Engineer: The target is phenylacetic acid degradation paaI protein homolog (PaaI), from Sulfolobaceae.

Target sequence: MKESPFLKFLNIELEEIREGYARVSGVVAKDFLNLHNTAHGSFIFAIADAAFEYISNFSRDSVALHMDIDFRRPVKEGEKVIAEAFEESSGKTTSLYRIIVKNEDGKLVAYVTALVYHLDN

Starting minibinder: SEVSVEELDRHTLNQARFFAALLERRVSSGTGTATLRITDLKGRVFEFTFDAKTRRLRIRRLR

Modelled complex:
């Protein structure tokens, strides 16, 4: 699976990929801070989206119909975040995924759900 | 779209453009719509709807 230039620019690393599971990590760089010196929501979403892209396109071509993200905790510069994606249900036409973003202490940073449509259903 | 100007500050507008770009990547060319719901740390809820055919983005504050 080829690493996208966007993920390389964000310094997001794929740690594990298999059917029904993916894990990625990233470190909050200075360039990804908001005006309050915490990780920009767009960066947190981008790391969750990376895990989602890996899991949802692992064996099937998929497009998102709906995504939901709840931000639960800020993250500061230099902190590592880990996004884990889980296949919650798999169907012929649609599938549902859960993506959990945590900091190094295991605290919830963001909670994501994603509903996809399968292109070759 | 249905969000008051006073509730959609410059920071939120810049984030919306970034989220729109990510939504576009998730929708195949010319096929449909995708939505993204965001609940921020202050409990505000926003809905982003991207139409892949028209390439238009709608932003709506829900709470």
């Amino acid at each position: 699976m080829k690493e996208s230039p966007f993920l390389k620019f964000l310094n997001i690393e794929l740690e594990e990929i298999r059917e029904g599971y993916a894990r990625v990590s990233g470190v909050v760089a200075k360039d990804f801070l908001n005006l309050h010196n915490t990780a920009h929501g767009s960066f947190i979403f981008a790391i969750a989206d990376a895990a989602f892209e890996y899991i949802s396109n692992f064996s099937r071509d998929s497009v998102a119909l709906h995504m939901d993200i709840d931000f639960r905790r800020p993250v500061k510069e230099g902190e590592k975040v880990i996004a884990e994606a889980f296949e919650e249900s798999s169907g012929k036409t649609t599938s549902l995924y859960r993506i959990i973003v945590k900091n190094e202490d295991g605290k919830l940073v963001a909670y994501v759900t994603a509903l996809v449509y399968h292109l070759d259903n | 779209s249905e969000v008051s100007v006073e509730e959609l500050d410059r920071h939120t507008l810049n984030q919306a453009r970034f989220f729109a770009a990510l939504l576009e990547r998730r929708v195949s060319s010319g096929t449909g719509t995708a939505t993204l719901r965001i609940t921020d740390l202050k409990g505000r809820v926003f809905e982003f709807t991207f139409d892949a055919k028209t390439r238009r983005l709608r932003i709506r504050r829900l709470r």

Analyst: Every structure, gain, loss and neutral result here is a computational estimate rather than a measurement.

Engineer: Binder Leu13, in the helix, and Ser29, in a loop, make no steady target contact. Would L13E with S29P disrupt binding?

Analyst: No, the pair enhances predicted binding and becomes the baseline. Neither new residue contacts the target steadily, though binder Arg25 now rests against target Phe6. Proline may stiffen the loop, but the two effects cannot be separated.

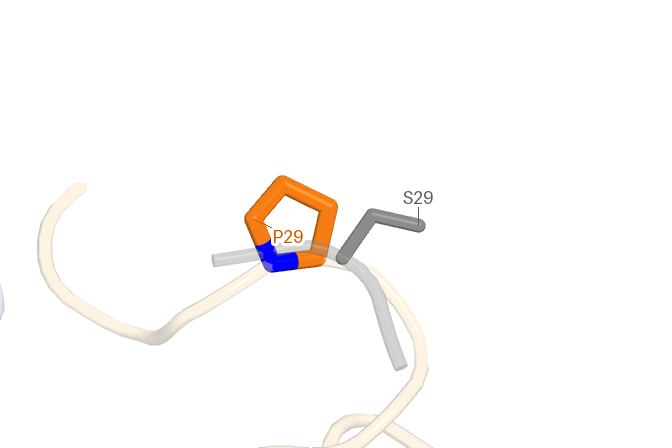
S29P, with the old side chain gray and the new orange; target residues, blue elsewhere, are too distant to appear. Throughout, dashed lines are the polar contacts of just the one model drawn; some don't hold up in repeat predictions, and the text doesn't count them.

Engineer: Binder Arg26 forms salt bridges with target Asp49 and Glu53 and contacts Phe52 and Ala64. Binder Ile38 lies against target Ile69 and Phe71. How would R26V with I38T change engagement?

Analyst: It greatly weakens predicted engagement, leaving no reliable bound arrangement. Losing charge pairing on the helix and hydrophobic surface on the strand could both contribute.

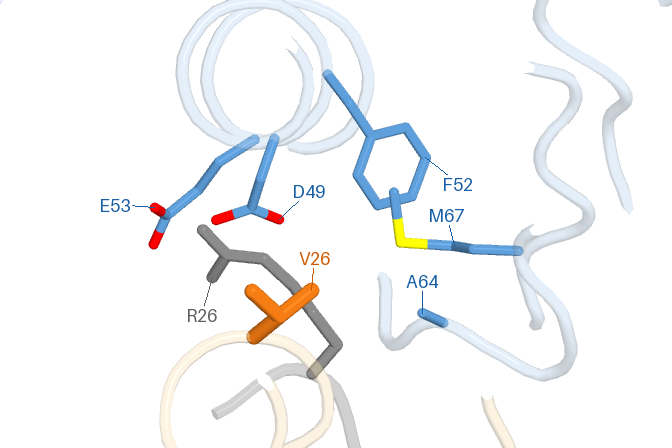
R26V beside target Asp49, Phe52, Glu53 and Ala64.

Engineer: On the binder's helix, Phe19 nestles against target Gly41, Ser42, Phe45 and Phe71. Is F19Y harmful or helpful?

Analyst: Neither, by prediction, so the baseline stays. Tyrosine keeps those contacts and hydrogen-bonds to the backbone of target Ser42. That bond may only repay the cost of taking the hydroxyl out of water.

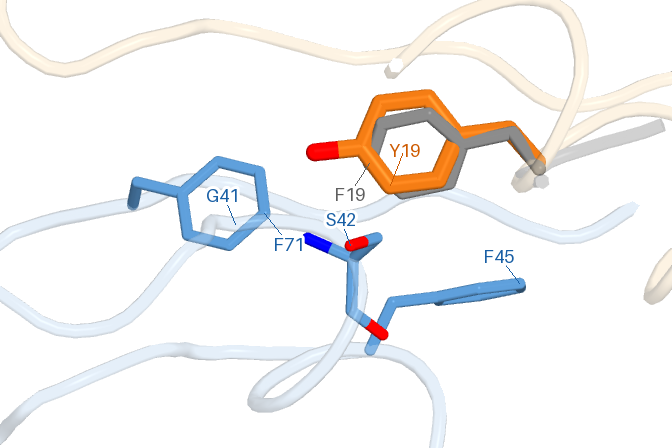
F19Y beside target Gly41, Ser42, Phe45 and Phe71.

Engineer: Binder Arg25 touches target Phe6 and pairs with Asp49 and Glu53, while binder Ala34 touches target Leu65. Is the R25Y, A34W variant a poorer binder than the baseline?

Analyst: Yes, it is predicted to be far poorer, with no convincing complex. Tyrosine cannot form the salt bridges, and tryptophan may crowd the strand.

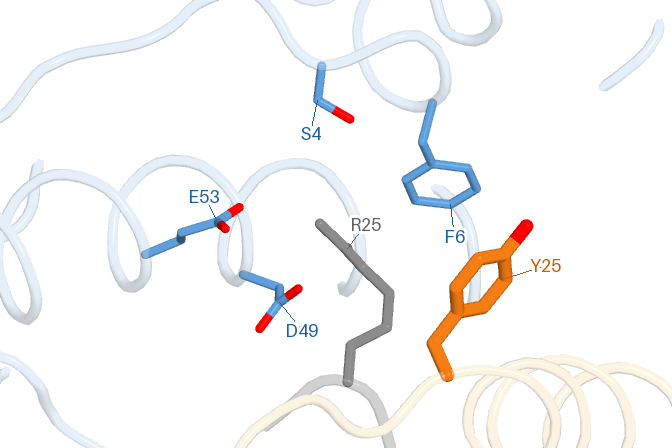
R25Y overlaid on the baseline pose, near target Phe6, Asp49 and Glu53.

Engineer: Binder Val5, in a loop, and Glu47, in the second strand, lack lasting target contacts. Would V5I with E47R disrupt binding?

Analyst: No, modelled binding looks undisturbed, probably because the new residues also stay out of the interface. Neither is kept.

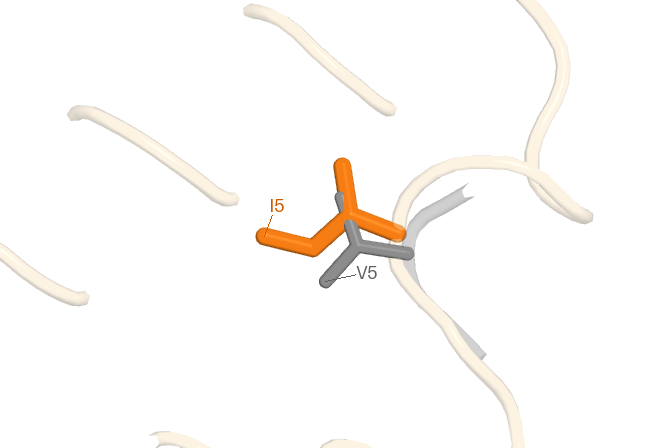
V5I, with no target residue close enough to show.

Engineer: Phe18, on the binder's helix, leans on target Phe6 and Ser42. How would F18M change engagement?

Analyst: It strengthens predicted engagement and joins the baseline. Methionine touches the same residues, so its flexible hydrophobic chain may simply fit better than a rigid ring.

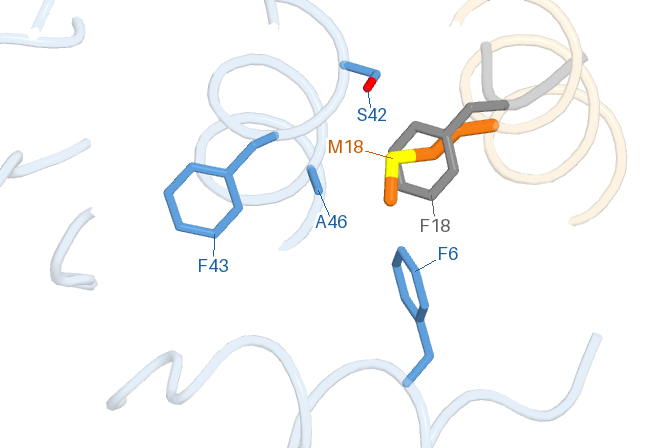
F18M beside target Phe6, Ser42, Phe43 and Ala46.

Engineer: Binder loop residue Thr31 grazes target Leu119. Binder Thr35 makes backbone hydrogen bonds with target Leu65 and Met67, plus a hydrogen bond to His66. Is T31G with T35V harmful or helpful?

Analyst: Harmful, the predictions suggest. Valine keeps the backbone bonds but merely touches target His66, Gly31 has no steady contact, and binder Ala34 leaves target Leu65. The missing hydroxyl or a looser loop could be responsible.

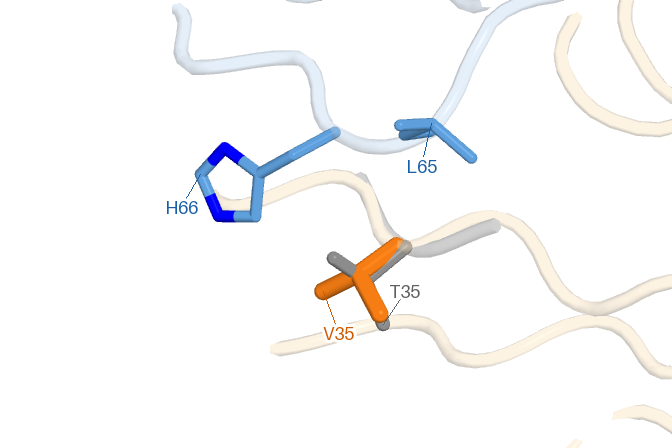
T35V beside target Leu65 and His66.

Engineer: Binder His11 touches target Leu35 from a loop, and binder Phe19 sits against target Phe45 and Phe71. Is the H11R, F19V variant a poorer binder?

Analyst: Yes, much poorer in the prediction, which cannot place it reliably. Valine is probably too short to replace the ring, though H11R may contribute.

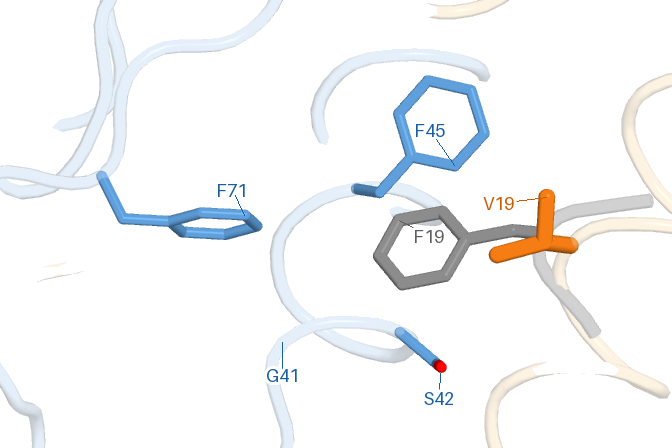
F19V beside target Gly41, Ser42, Phe45 and Phe71.

Engineer: Along the binder's first strand, Thr35 and Thr39 hydrogen-bond to target His66 and Asp70, respectively. Would T35H with T39V disrupt binding?

Analyst: Yes, predicted binding is severely disrupted. Backbone pairing survives, but both hydrogen bonds go, leaving only packing. Binder His11 gains target Asn34, while binder Ala34 loses target Leu65. Small hydroxyl groups may suit these polar partners better, though neither substitution is isolated.

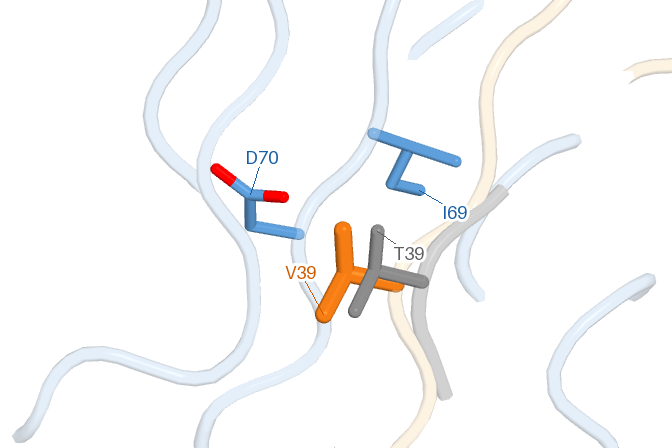
T39V beside target Ile69 and Asp70.

Engineer: Binder Leu22 tucks against target Phe6, Phe45 and Ala46, a helical turn from where binder Arg26 meets target Asp49 and Glu53. How would L22E with R26W change engagement?

Analyst: It sharply weakens computed engagement, and no dependable binding mode emerges. Glutamate likely buries a charge in a hydrophobic patch, while tryptophan forfeits the salt bridges.

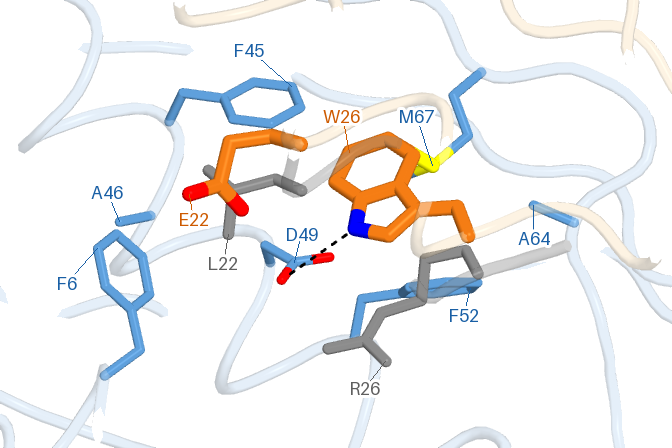
L22E and R26W near target Phe6, Phe45, Asp49 and Phe52.

Engineer: Back at binder Phe19, which contacts target Gly41, Ser42, Phe45 and Phe71, is F19R harmful or helpful?

Analyst: Very harmful, by prediction, with no credible docked structure. This largely nonpolar surface probably cannot compensate for burying arginine's charge.

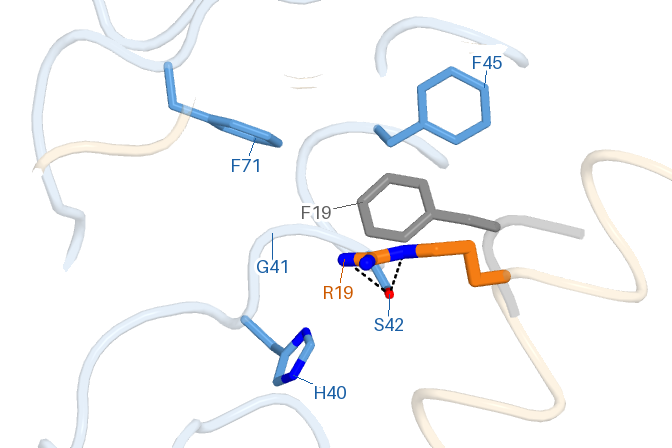
F19R beside target His40, Ser42, Phe45 and Phe71.

Engineer: Binder Leu22 meets target Phe6, Phe45 and Ala46. Binder Arg37 forms a salt bridge with target Asp68 and backbone bonds with Met67 and Ile69. Is the L22F, R37M variant a poorer binder?

Analyst: Yes, it is expected to be far poorer. Phe22 keeps the same neighbours but may crowd them. Met37 retains the backbone bonds and touches target His66 and Asp68, without the salt bridge. Either change could explain the drop.

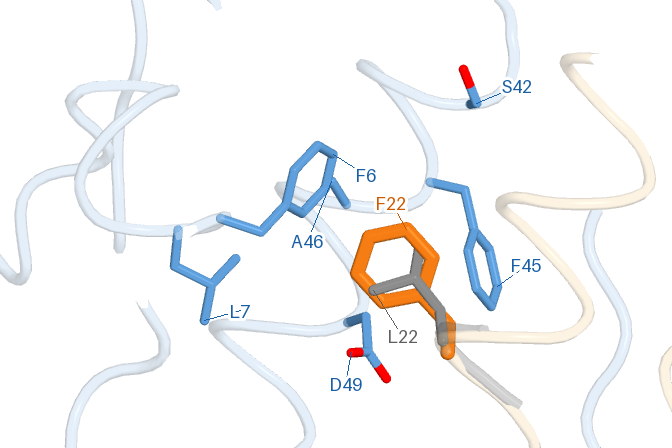
L22F beside target Phe6, Phe45 and Ala46.

Engineer: Leu36 reaches from the binder's strand to target Phe45 and Met67. Would L36V disrupt binding?

Analyst: Yes, modelled binding suffers badly. Valine keeps both partners and binder Arg26 gains packing against target Ala64, but binder Phe19 and Ala34 lose target Phe71 and Leu65, respectively. The shorter side chain may underfill the core and shift the surrounding fit.

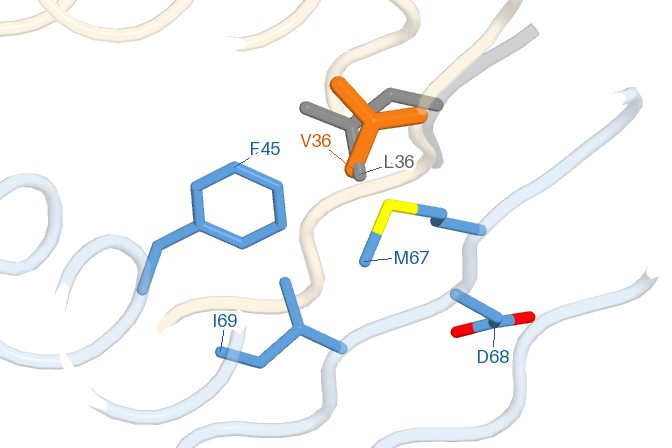
L36V beside target Phe45, Met67, Asp68 and Ile69.

Engineer: Binder loop residue Ser28 only brushes target Val63 and Leu119. How would S28A change engagement?

Analyst: It strengthens predicted engagement and is carried forward. Alanine touches the same pair just as lightly, and binder Ala34 loses target Leu65, so that contact seems dispensable. A methyl group may suit these hydrophobic neighbours, but the contacts do not clearly explain the gain.

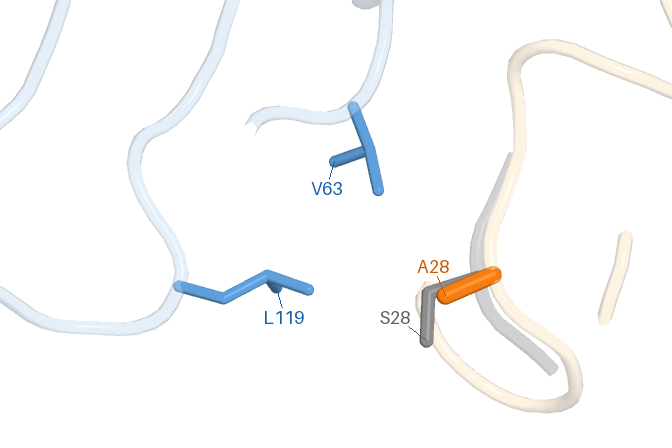
S28A beside target Val63 and Leu119.

Engineer: Binder Arg10, in a loop, has no steady target partner, while binder Phe19 contacts target Gly41, Ser42, Phe45 and Phe71. Is R10G with F19Y harmful or helpful?

Analyst: Helpful, according to the predictions, and both enter the baseline. Gly10 grazes target Leu35. Tyr19 hydrogen-bonds to the backbone of target Ser42 and packs against just Ser42 and Phe45. Since F19Y alone is neutral on an earlier baseline, the gain may come from glycine or from the combination of substitutions now present.

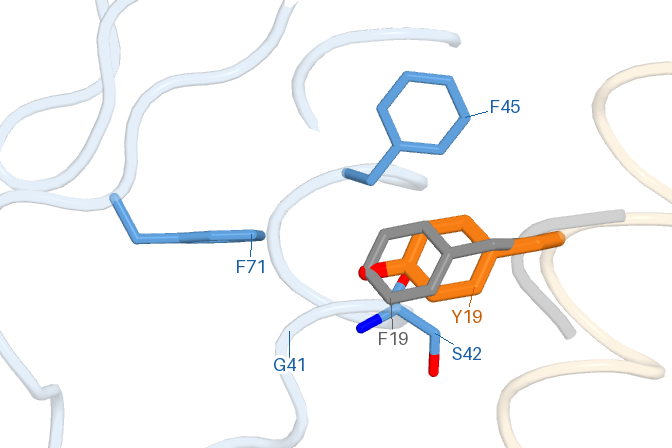
F19Y near target Gly41, Ser42, Phe45 and Phe71.

Engineer: With binder Tyr19 now against target Ser42 and Phe45, is the Y19R variant a poorer binder?

Analyst: Yes, far poorer by prediction, with no trustworthy placement. As with F19R, the site appears to favor an aromatic ring over a charge.

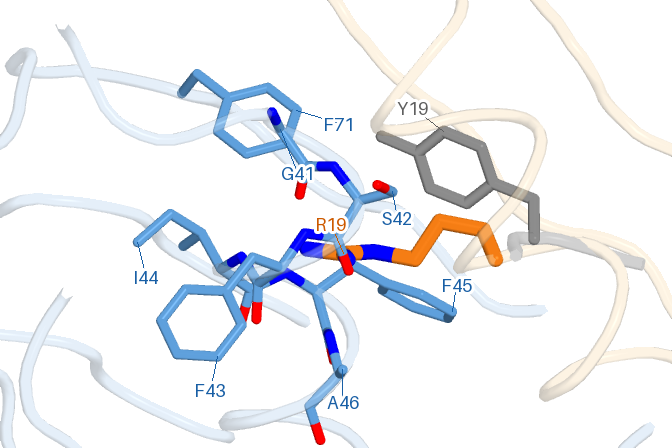
Y19R overlaid on the baseline pose, near target Ser42, Phe45 and Phe71.

Engineer: Binder Arg26 pairs with target Asp49 and Glu53 and makes a backbone bond with Ala64. Binder Ile38 covers target Ile69 and Phe71. Would R26H with I38Y disrupt binding?

Analyst: Yes, predicted binding is weaker. His26 hydrogen-bonds to both acids and touches target Met67, but lacks the salt bridges and backbone bond. Tyr38 keeps the same partners, binder Arg25 gains a salt bridge with target Asp49, and binder Leu36 reaches target Ile69. Histidine probably replaces arginine only partly, though tyrosine's bulk may also hurt.

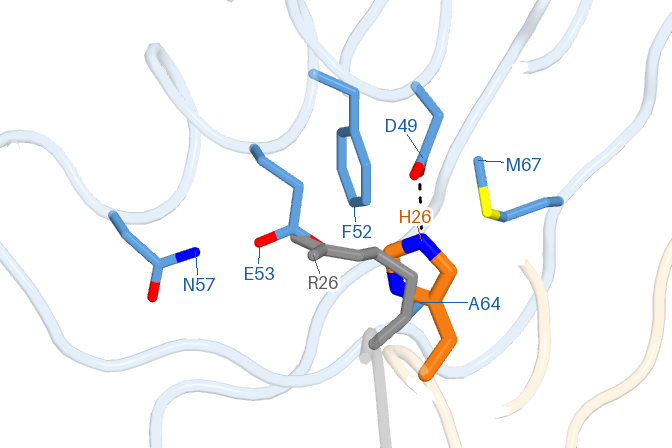
R26H beside target Asp49, Glu53, Ala64 and Met67.

Engineer: Which design is best overall?

Analyst: The one carrying R10G, L13E, F18M, F19Y, S28A and S29P. It is predicted to bind far better than the start, with a confidently modelled interface.

Final sequence: SEVSVEELDGHTENQARMYAALLERRVAPGTGTATLRITDLKGRVFEFTFDAKTRRLRIRRLR

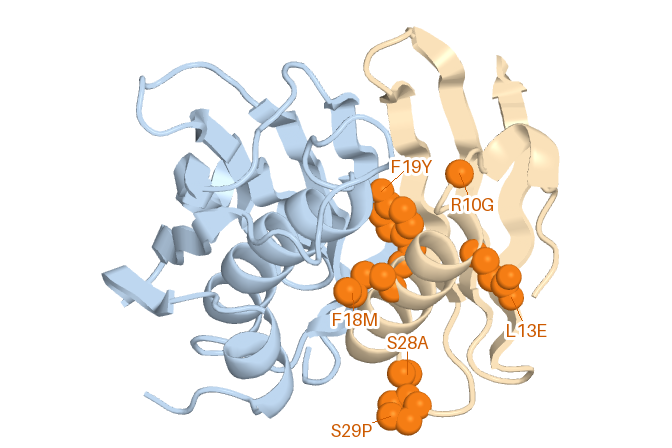
The final complex, with the target pale blue, the binder pale orange and the substituted side chains as orange spheres.

Engineer: What does this target want from a binder?

Analyst: The predictions favor a strand that pairs with the target's own, backed by a helix that covers the neighbouring hydrophobic surface. Binder positions 35, 37 and 39 make backbone bonds along target Leu65 to Phe71, while binder Leu36, Ile38 and Leu41 supply nonpolar packing. Polar side chains seem preferable at binder 35, 37 and 39, although that evidence comes from paired substitutions, and the final Thr39 lacks its hydrogen bond to target Asp70.

On the binder's helix, the predictions favor methionine at 18, an aromatic ring at 19 and leucine at 22, facing target Phe6, Ser42 and Phe45. Binder arginines at 25 and 26 complement the acidic patch of target Asp49 and Glu53, and alanine is preferred to serine at binder 28.

The clearest things to avoid in the binder are arginine at 19 and shortening Leu36 to valine. Paired substitutions also argue against charge or extra bulk at 22, and against removing the arginines that meet the target's acids.